# Binder mutations against a MarR family protein

The target is a MarR family protein from Eubacteriales.

Target sequence: MTDRFETFTTDIASIYKSIQKIKKYEMNKIGLKGTHVTCMNLLNNTPEGLTASEICLLAKEDKAGISRALSELFEKDFVQYISDTEAADKRKYRAKVTLTDKGLSYAKKVNTSIVNAVTFGGSDISDKNRTIFYSVLTTISENLEKYYYELERNSDNE

Starting minibinder sequence: SEEELFKLAEEKFLAMLKIVFRLLKELQKENGGLEIYLEEFALEIKDGKFVFTLIFEVQGEEKKVIVTVKPSASIDEIEKIFRKKISEKL

Folding the sequences together gives this model.
């Protein structure tokens, strides 16, 4: 019983780490490393853009490192500045960073490589079992989110 | 009109964003490759004026420049003020 639950947490962590290594490997092919990867991942997940300060906060990395990485990404034409188009106050304008079409294209290539790797990882698994696995994985993910939400709600009530 | 003021602000904001980015690159090159990076750039319309805020890094140290101008100020005028103030922070 206990060994099965330790296997679950160990294997989930191992899968996550493997995916992160593959992302870094693909980014290294185009001269991007560590902080660049972090910036591009954040921007890929945020199509409306992020300010440089928001990127620093979300990446939990120092401002100097983020500023340098963004400058290098600008030089490679992977990122661009836009005006904050969702500001409620038309008296205020902030520069936000987004991926360019080139940056999005490379993010898609990395995502395709991840899909290929996950497909390879499941190559010895029947289509039936693969479908069951993804359903179970989604259920567990959703239940853990609910569990943590209830922990926070109970903490706020207490 | 107020709508025309907002359009002018956005036009000057986007124009100055490009100019400030270019200025920082030029100053980096002129100062032997000094590490100068854009962190934030913003504009606020306050008391009938355009208040630009630039935050940038010089060798990892945060610097701040504030430029306040009338809406009628030309891009060239604003650029000259930014160049002077950025250079003073190097």
């Amino acid at each position: 019983m206990t060994d099965r639950f330790e296997t679950f947490t160990t294997d989930i962590a191992s899968i996550y780490k493997s995916i992160q290594k593959i992302k870094k490997y693909e980014m290294n092919k185009i001269g991007l490393k560590g902080t660049h990867v972090t910036c591009m991942n954040l921007l890929n997940n945020t199509p409306e853009g992020l300010t440089a300060s928001e990127i620093c906060l979300l990446a939990k990395e120092d401002k100097a490192g983020i500023s340098r990485a963004l400058s290098e990404l600008f030089e490679k034409d992977f990122v661009q500045y836009i005006s904050d188009t969702e500001a409620a106050d038309k008296r205020k304008y902030r520069a936000k960073v987004t991926l360019t079409d080139k940056g999005l294209s490379y993010a898609k290539k990395v995502n395709t490589s991840i899909v290929n790797a996950v497909t390879f990882g499941g190559s010895d698994i029947s289509d039936k079992n693969r479908t069951i696995f993804y359903s179970v994985l989604t259920t567990i993910s959703e239940n853990l989110e609910k569990y943590y939400y209830e922990l926070e709600r109970n903490s706020d009530n207490e | 009109s107020e709508e025309e003021l907002f359009k002018l602000a956005e036009e000057k904001f986007l124009a100055m964003l490009k100019i400030v980015f270019r200025l920082l690159k030029e100053l980096q090159k002129e100062n032997g490759g000094l590490e100068i990076y854009l962190e934030e750039f913003a504009l606020e319309i306050k008391d009938g004026k355009f208040v630009f805020t630039l935050i940038f890094e010089v060798q990892g140290e945060e610097k701040k420049v504030i430029v306040t101008v009338k809406p009628s100020a030309s891009i060239d005028e604003i650029e000259k003020i930014f160049r002077k103030k950025i250079s003073e922070k190097l």

All structures and mutation effects here are computed predictions, not measurements.

## Glutamine in place of Ala9, tyrosine in place of Leu43

Q: Binder Ala9 and Leu43 rest against target Tyr93, and Leu43 also pairs with it through backbone hydrogen bonding. Does the Gln9/Tyr43 design enhance binding?

A: No, predicted binding falls sharply, and the starting design remains the baseline. The binder cannot be placed reliably, so crowding around Tyr93 is only a guess.

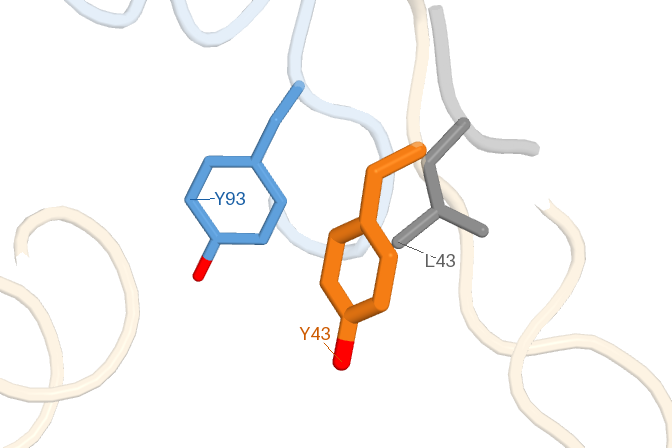
Tyrosine in place of Leu43 beside target Tyr93, with the old side chain gray, the new one orange and the target blue. Each close-up shows one of several predicted models, with close polar atoms joined by dashes; the text follows the consensus of the predictions, so the two can differ.

## Serine in place of Gln28, methionine in place of Glu57

Q: Binder Gln28 has no lasting target contact, while Glu57 meets target Lys63. Do these mutations weaken or strengthen the grip?

A: They strengthen the predicted grip, and this design becomes the baseline. Ser28 stays uninvolved, while Met57 reaches target Ala64 as well as Lys63, suggesting that a nonpolar chain suits this helical patch.

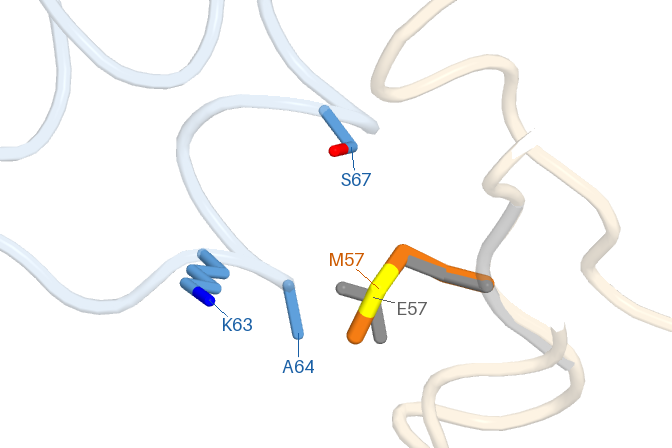
Methionine in place of Glu57, with target Lys63, Ala64 and Ser67.

## Leucine in place of Phe13, tyrosine in place of Leu14

Q: On the binder's helix, Phe13 lies against target Ser83, Tyr93, Arg94 and Ala95, and Leu14 against Ser83. Should we prioritize Leu13 with Tyr14?

A: No, expected binding falls. Leu13 loses Ala95, and Tyr14 only grazes target Tyr81. Leucine may fill the ring's space poorly, though either mutation could be responsible.

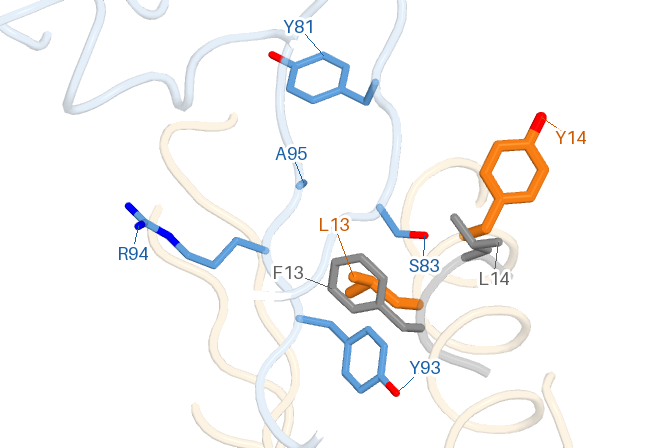
Leucine in place of Phe13 and tyrosine in place of Leu14, with target Tyr81, Ser83, Tyr93 and Ala95.

## Aspartate in place of Phe6, lysine in place of Glu35, histidine in place of Leu38

Q: Binder Phe6 touches target Lys90 and Arg91, Glu35 forms a salt bridge with target Arg68, and Leu38 meets target Tyr81. Does this design enhance binding?

A: No, it reduces modelled binding. Asp6 trades packing for a salt bridge with Arg91, Lys35 leaves Arg68, and His38 keeps Tyr81. Lost nonpolar surface may be the cost.

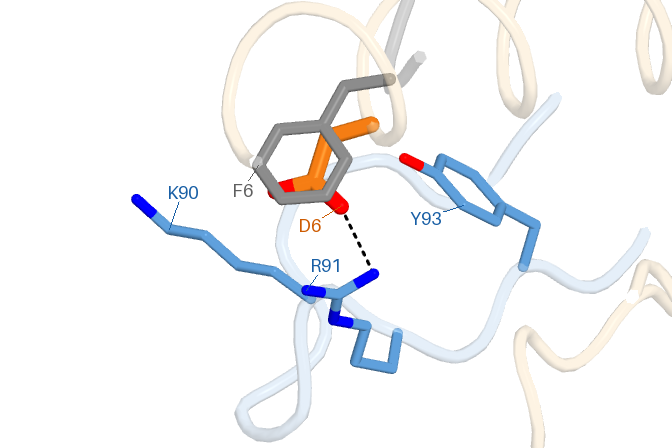
Aspartate in place of Phe6, with target Lys90, Arg91 and Tyr93.

## Arginine in place of Lys25, lysine in place of Glu35

Q: Binder Lys25 brushes target Glu75, and Glu35, in a binder loop, pairs with target Arg68. Does the grip loosen or tighten?

A: Neither, the predicted grip is essentially unchanged, and the baseline stays. Arg25 still brushes Glu75, while the Arg68 salt bridge disappears, so it probably contributes little.

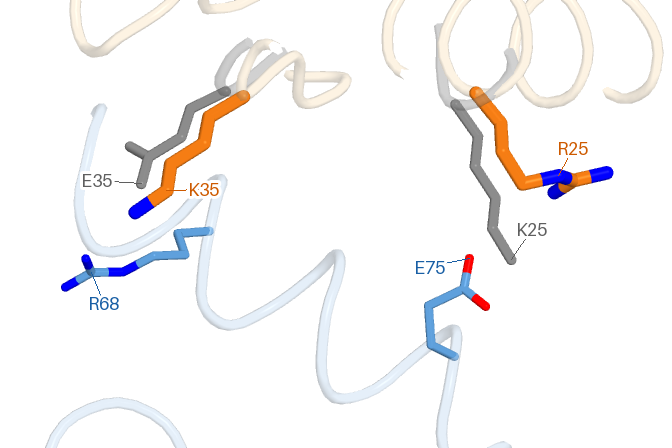
Arginine in place of Lys25 and lysine in place of Glu35, with target Arg68 and Glu75.

## Glutamine in place of Phe6, asparagine in place of Phe13, isoleucine in place of Leu43

Q: All these binder residues contact the target's stretch from Lys90 to Ala95. Is this design a priority?

A: No, computed binding drops steeply. Ile43 keeps its Tyr93 contacts, but Gln6 loses Arg91, and Asn13 exchanges broad packing for a hydrogen bond to target Ser83. New polar contacts, including binder Lys25 with target Glu75, apparently cannot compensate.

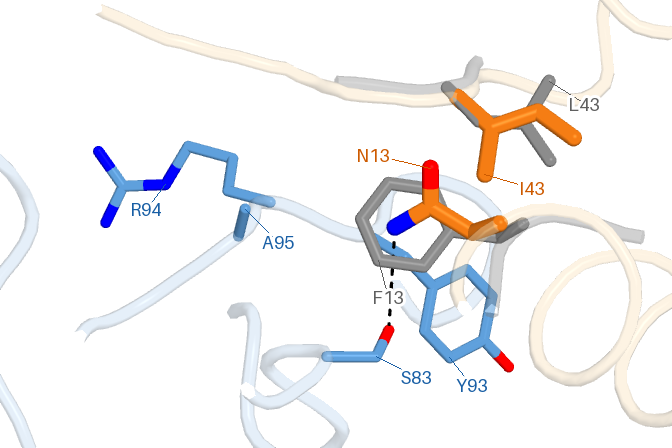
Asparagine in place of Phe13 and isoleucine in place of Leu43, with target Ser83, Tyr93, Arg94 and Ala95.

## Glutamine in place of Phe6, tryptophan in place of Phe21, aspartate in place of Glu44

Q: Binder Phe6 meets target Lys90 and Arg91, Phe21 meets target Phe74 and Tyr81, and Glu44 meets target Lys92. Do these mutations enhance binding?

A: No, predicted binding is about the same, and none is kept. Trp21 adds target Ser71, Asp44 forms a salt bridge with target Arg94, and Gln6 again loses Arg91. Unless effects cancel here, Gln6 probably does not explain the previous drop.

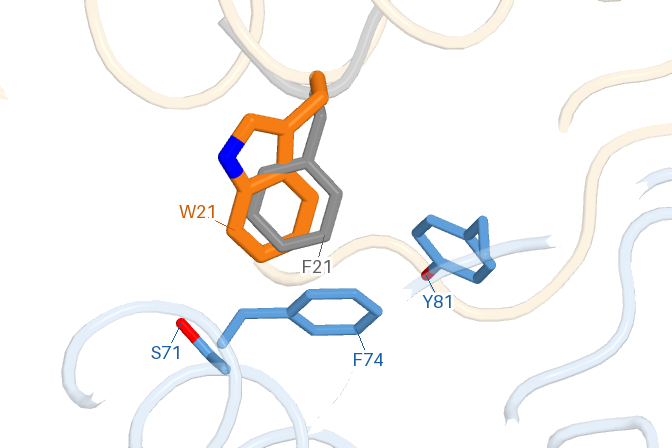
Tryptophan in place of Phe21, with target Ser71, Phe74 and Tyr81.

## Leucine in place of Glu35, tyrosine in place of Phe41

Q: Binder Glu35 pairs with target Arg68, and Phe41, on the binder's first strand, bonds backbone to backbone with target Ala95. Is the grip weakened or strengthened?

A: Greatly weakened, by prediction. No dependable bound arrangement emerges, so contacts cannot explain it. Since Glu35 seems dispensable, a poorly accommodated hydroxyl on Tyr41 is one suspect, though Leu35 is not cleared.

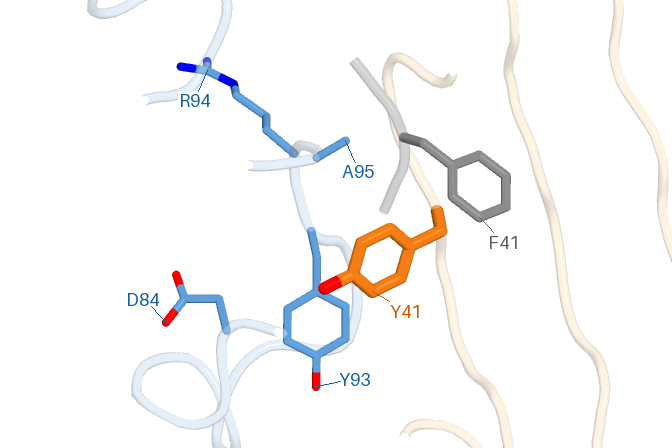
Tyrosine in place of Phe41, with target Asp84, Tyr93, Arg94 and Ala95.

## Glycine in place of Ala9, lysine in place of Leu14

Q: Binder Ala9 touches target Tyr93, and Leu14 touches target Ser83. Should we favor Gly9 with Lys14?

A: There is no particular reason to; expected binding holds level, and the baseline stands. Lys14 keeps Ser83, while Gly9 gives up Tyr93, suggesting that alanine's methyl group adds little.

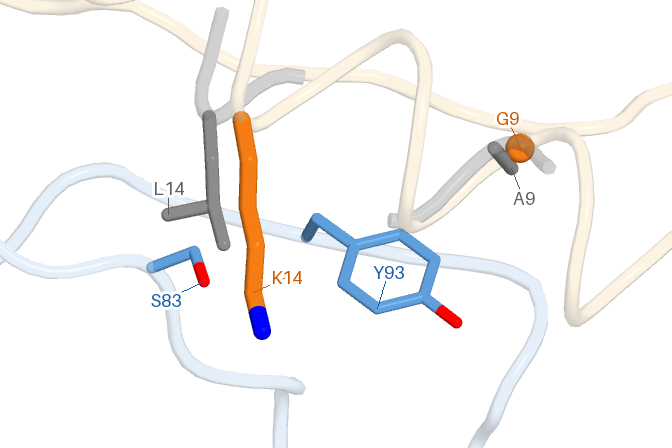
Glycine in place of Ala9 and lysine in place of Leu14, with target Ser83 and Tyr93.

## Tryptophan in place of Phe21, tyrosines in place of Leu38 and Glu44

Q: Binder Phe21 and Leu38 share target Tyr81, Phe21 also meets target Phe74, and Glu44 lies along target Lys92. Does this design enhance binding?

A: No, it lowers predicted binding. Those contacts persist, and additions include Trp21 with target Ser71 and Tyr38 with target Ser67, but binder Glu40 loses its hydrogen bond to target Ser53. The contacts offer no clear cause.

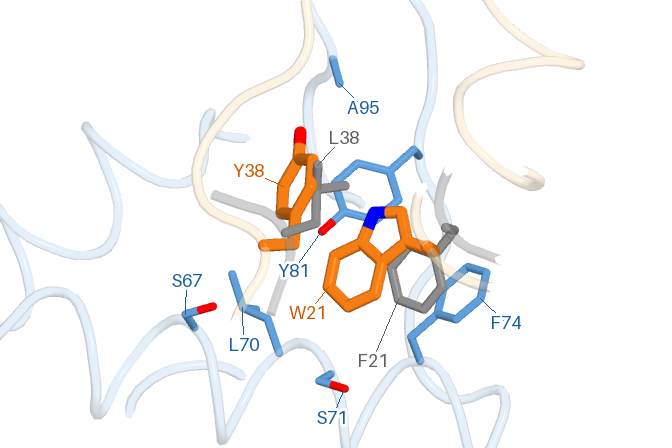
Tryptophan in place of Phe21 and tyrosine in place of Leu38, with target Ser67, Ser71, Phe74 and Tyr81.

## Isoleucine in place of Phe13, alanine in place of Leu43, leucine in place of Gly60

Q: Binder Phe13 and Leu43 both press against target Tyr93, while Gly60, in a loop, skims target Ala64. Do these mutations loosen or tighten the grip?

A: They loosen the modelled grip greatly. Ile13 touches only Tyr93, Ala43 retains just backbone pairing, and Leu60 gains nothing. Binder Phe6, Glu10 and Ile45 also lose packing, so smaller side chains may leave this region underfilled.

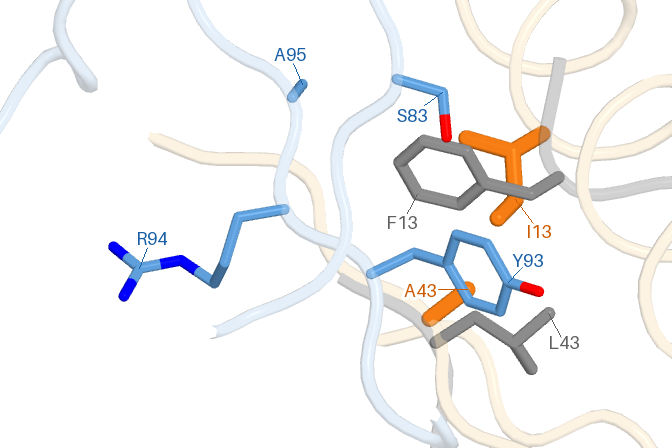
Isoleucine in place of Phe13 and alanine in place of Leu43, with target Ser83, Tyr93, Arg94 and Ala95.

## Isoleucine in place of Ala9, valine in place of Phe13

Q: Binder Ala9 and Phe13 meet target Tyr93 from successive helical turns. Does Ile9 with Val13 deserve priority?

A: No, predicted binding falls heavily. Both still touch Tyr93, but Val13 misses target Ser83, Arg94 and Ala95, and binder Glu2 and Phe6 lose target Arg91. Bulk at position 9 seemingly cannot replace the ring.

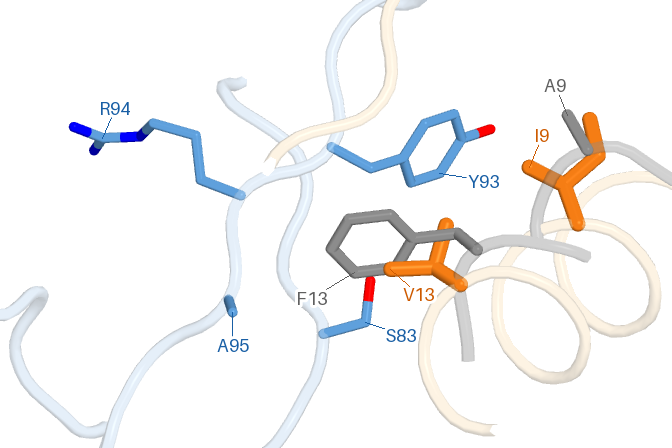
Isoleucine in place of Ala9 and valine in place of Phe13, with target Ser83, Tyr93, Arg94 and Ala95.

## Tyrosine in place of Leu38, lysine in place of Ala42

Q: Binder Leu38 sits against target Tyr81, and Ala42 against target Arg94. Does Tyr38 with Lys42 enhance binding?

A: No, computed binding is essentially unaltered, and neither is kept. Tyr38 holds Tyr81, and Lys42 only skims target Glu86, Tyr93 and Arg94. Binder Glu40 again loses its bond to target Ser53, so the earlier decline with Tyr38 may instead reflect Tyr44 or the combined large rings.

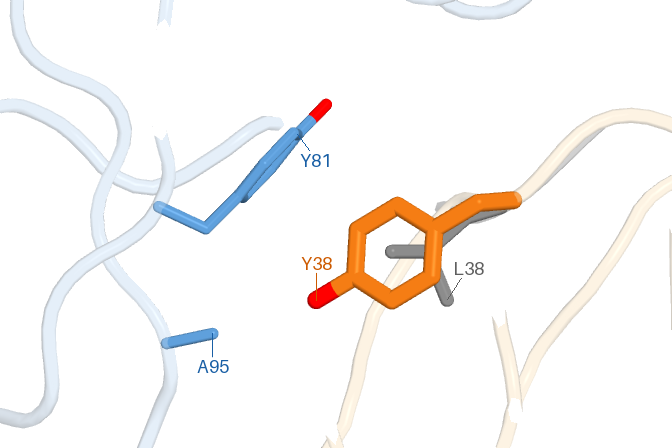
Tyrosine in place of Leu38, with target Tyr81 and Ala95.

## Glutamate in place of Leu14, arginine in place of Glu35, phenylalanine in place of Leu38

Q: These binder residues contact target Ser83, Arg68 and Tyr81, respectively. Do the replacements weaken or strengthen the grip?

A: They strengthen the predicted grip, and all join the baseline. Glu14 hydrogen-bonds to Ser83, and Phe38 lies against Tyr81. Either may outweigh the like charges of Arg35 and Arg68 sitting close together, but no mutation is tested alone.

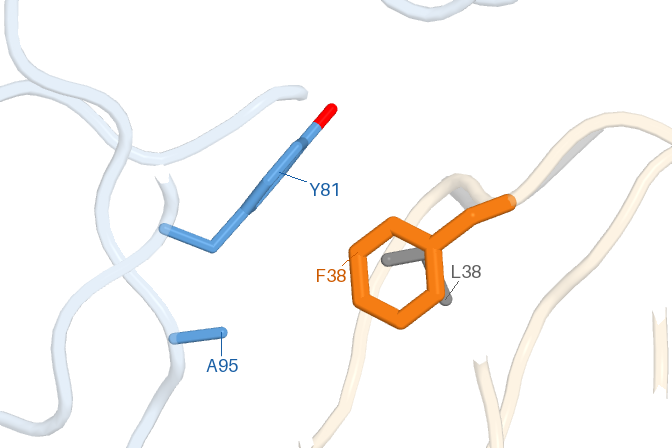
Phenylalanine in place of Leu38, with target Tyr81 and Ala95.

## Phenylalanines in place of Glu39 and Met57

Q: In the baseline, binder Glu39 lightly touches target Ala52, Lys63 and Ser67, and Met57 rests on target Ala64. Should we prioritize this design?

A: Yes, expected binding rises, and both mutations are kept. Phe39 settles against target Ala52, Ser53, Cys56, Lys63 and Ser67, while Phe57 covers Lys63, Ala64 and Ser67. Binder Tyr37 and Phe38 gain backbone hydrogen bonds to Ser67, though Glu14 loses its bond to target Ser83. Together, the rings probably cover these target helices more fully.

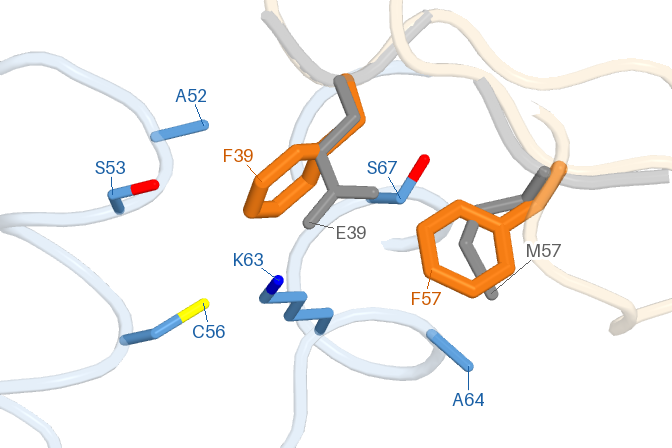
Phenylalanines in place of Glu39 and Met57, with target Ala52, Cys56, Lys63, Ala64 and Ser67.

## What this target wants from a binder

This last design is the best overall, predicted to bind far better than the start. It carries Glu14, Ser28, Arg35, Phe38, Phe39 and Phe57.

Final sequence: SEEELFKLAEEKFEAMLKIVFRLLKELSKENGGLRIYFFEFALEIKDGKFVFTLIFFVQGEEKKVIVTVKPSASIDEIEKIFRKKISEKL

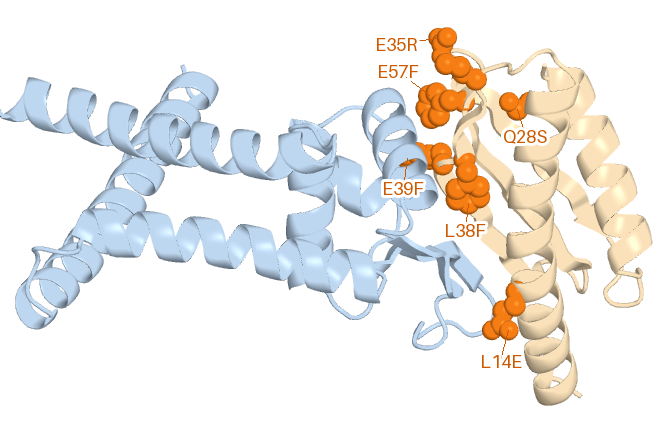
The final complex, with the target pale blue, the binder pale orange and side chains that differ from the start as orange spheres.

The predictions favor a binder strand whose Phe41, Leu43 and Ile45 pair with the backbone of target Ala95, Tyr93 and Arg91, alongside the broad ring of binder Phe13. They also favor aromatic side chains at binder positions 21 and 38 against target Tyr81, and phenylalanines together at 39 and 57 around target Lys63 and Ser67. Binder positions 14 and 35 accept either charge.

The predictions argue against replacing binder Phe13 with smaller side chains, since every such design fares worse. Larger residues at binder position 9, tyrosine at 41, and alanine or tyrosine at 43 also look best avoided, although each appears only with other mutations. Overall, well-fitted nonpolar packing seems to matter more than extra salt bridges.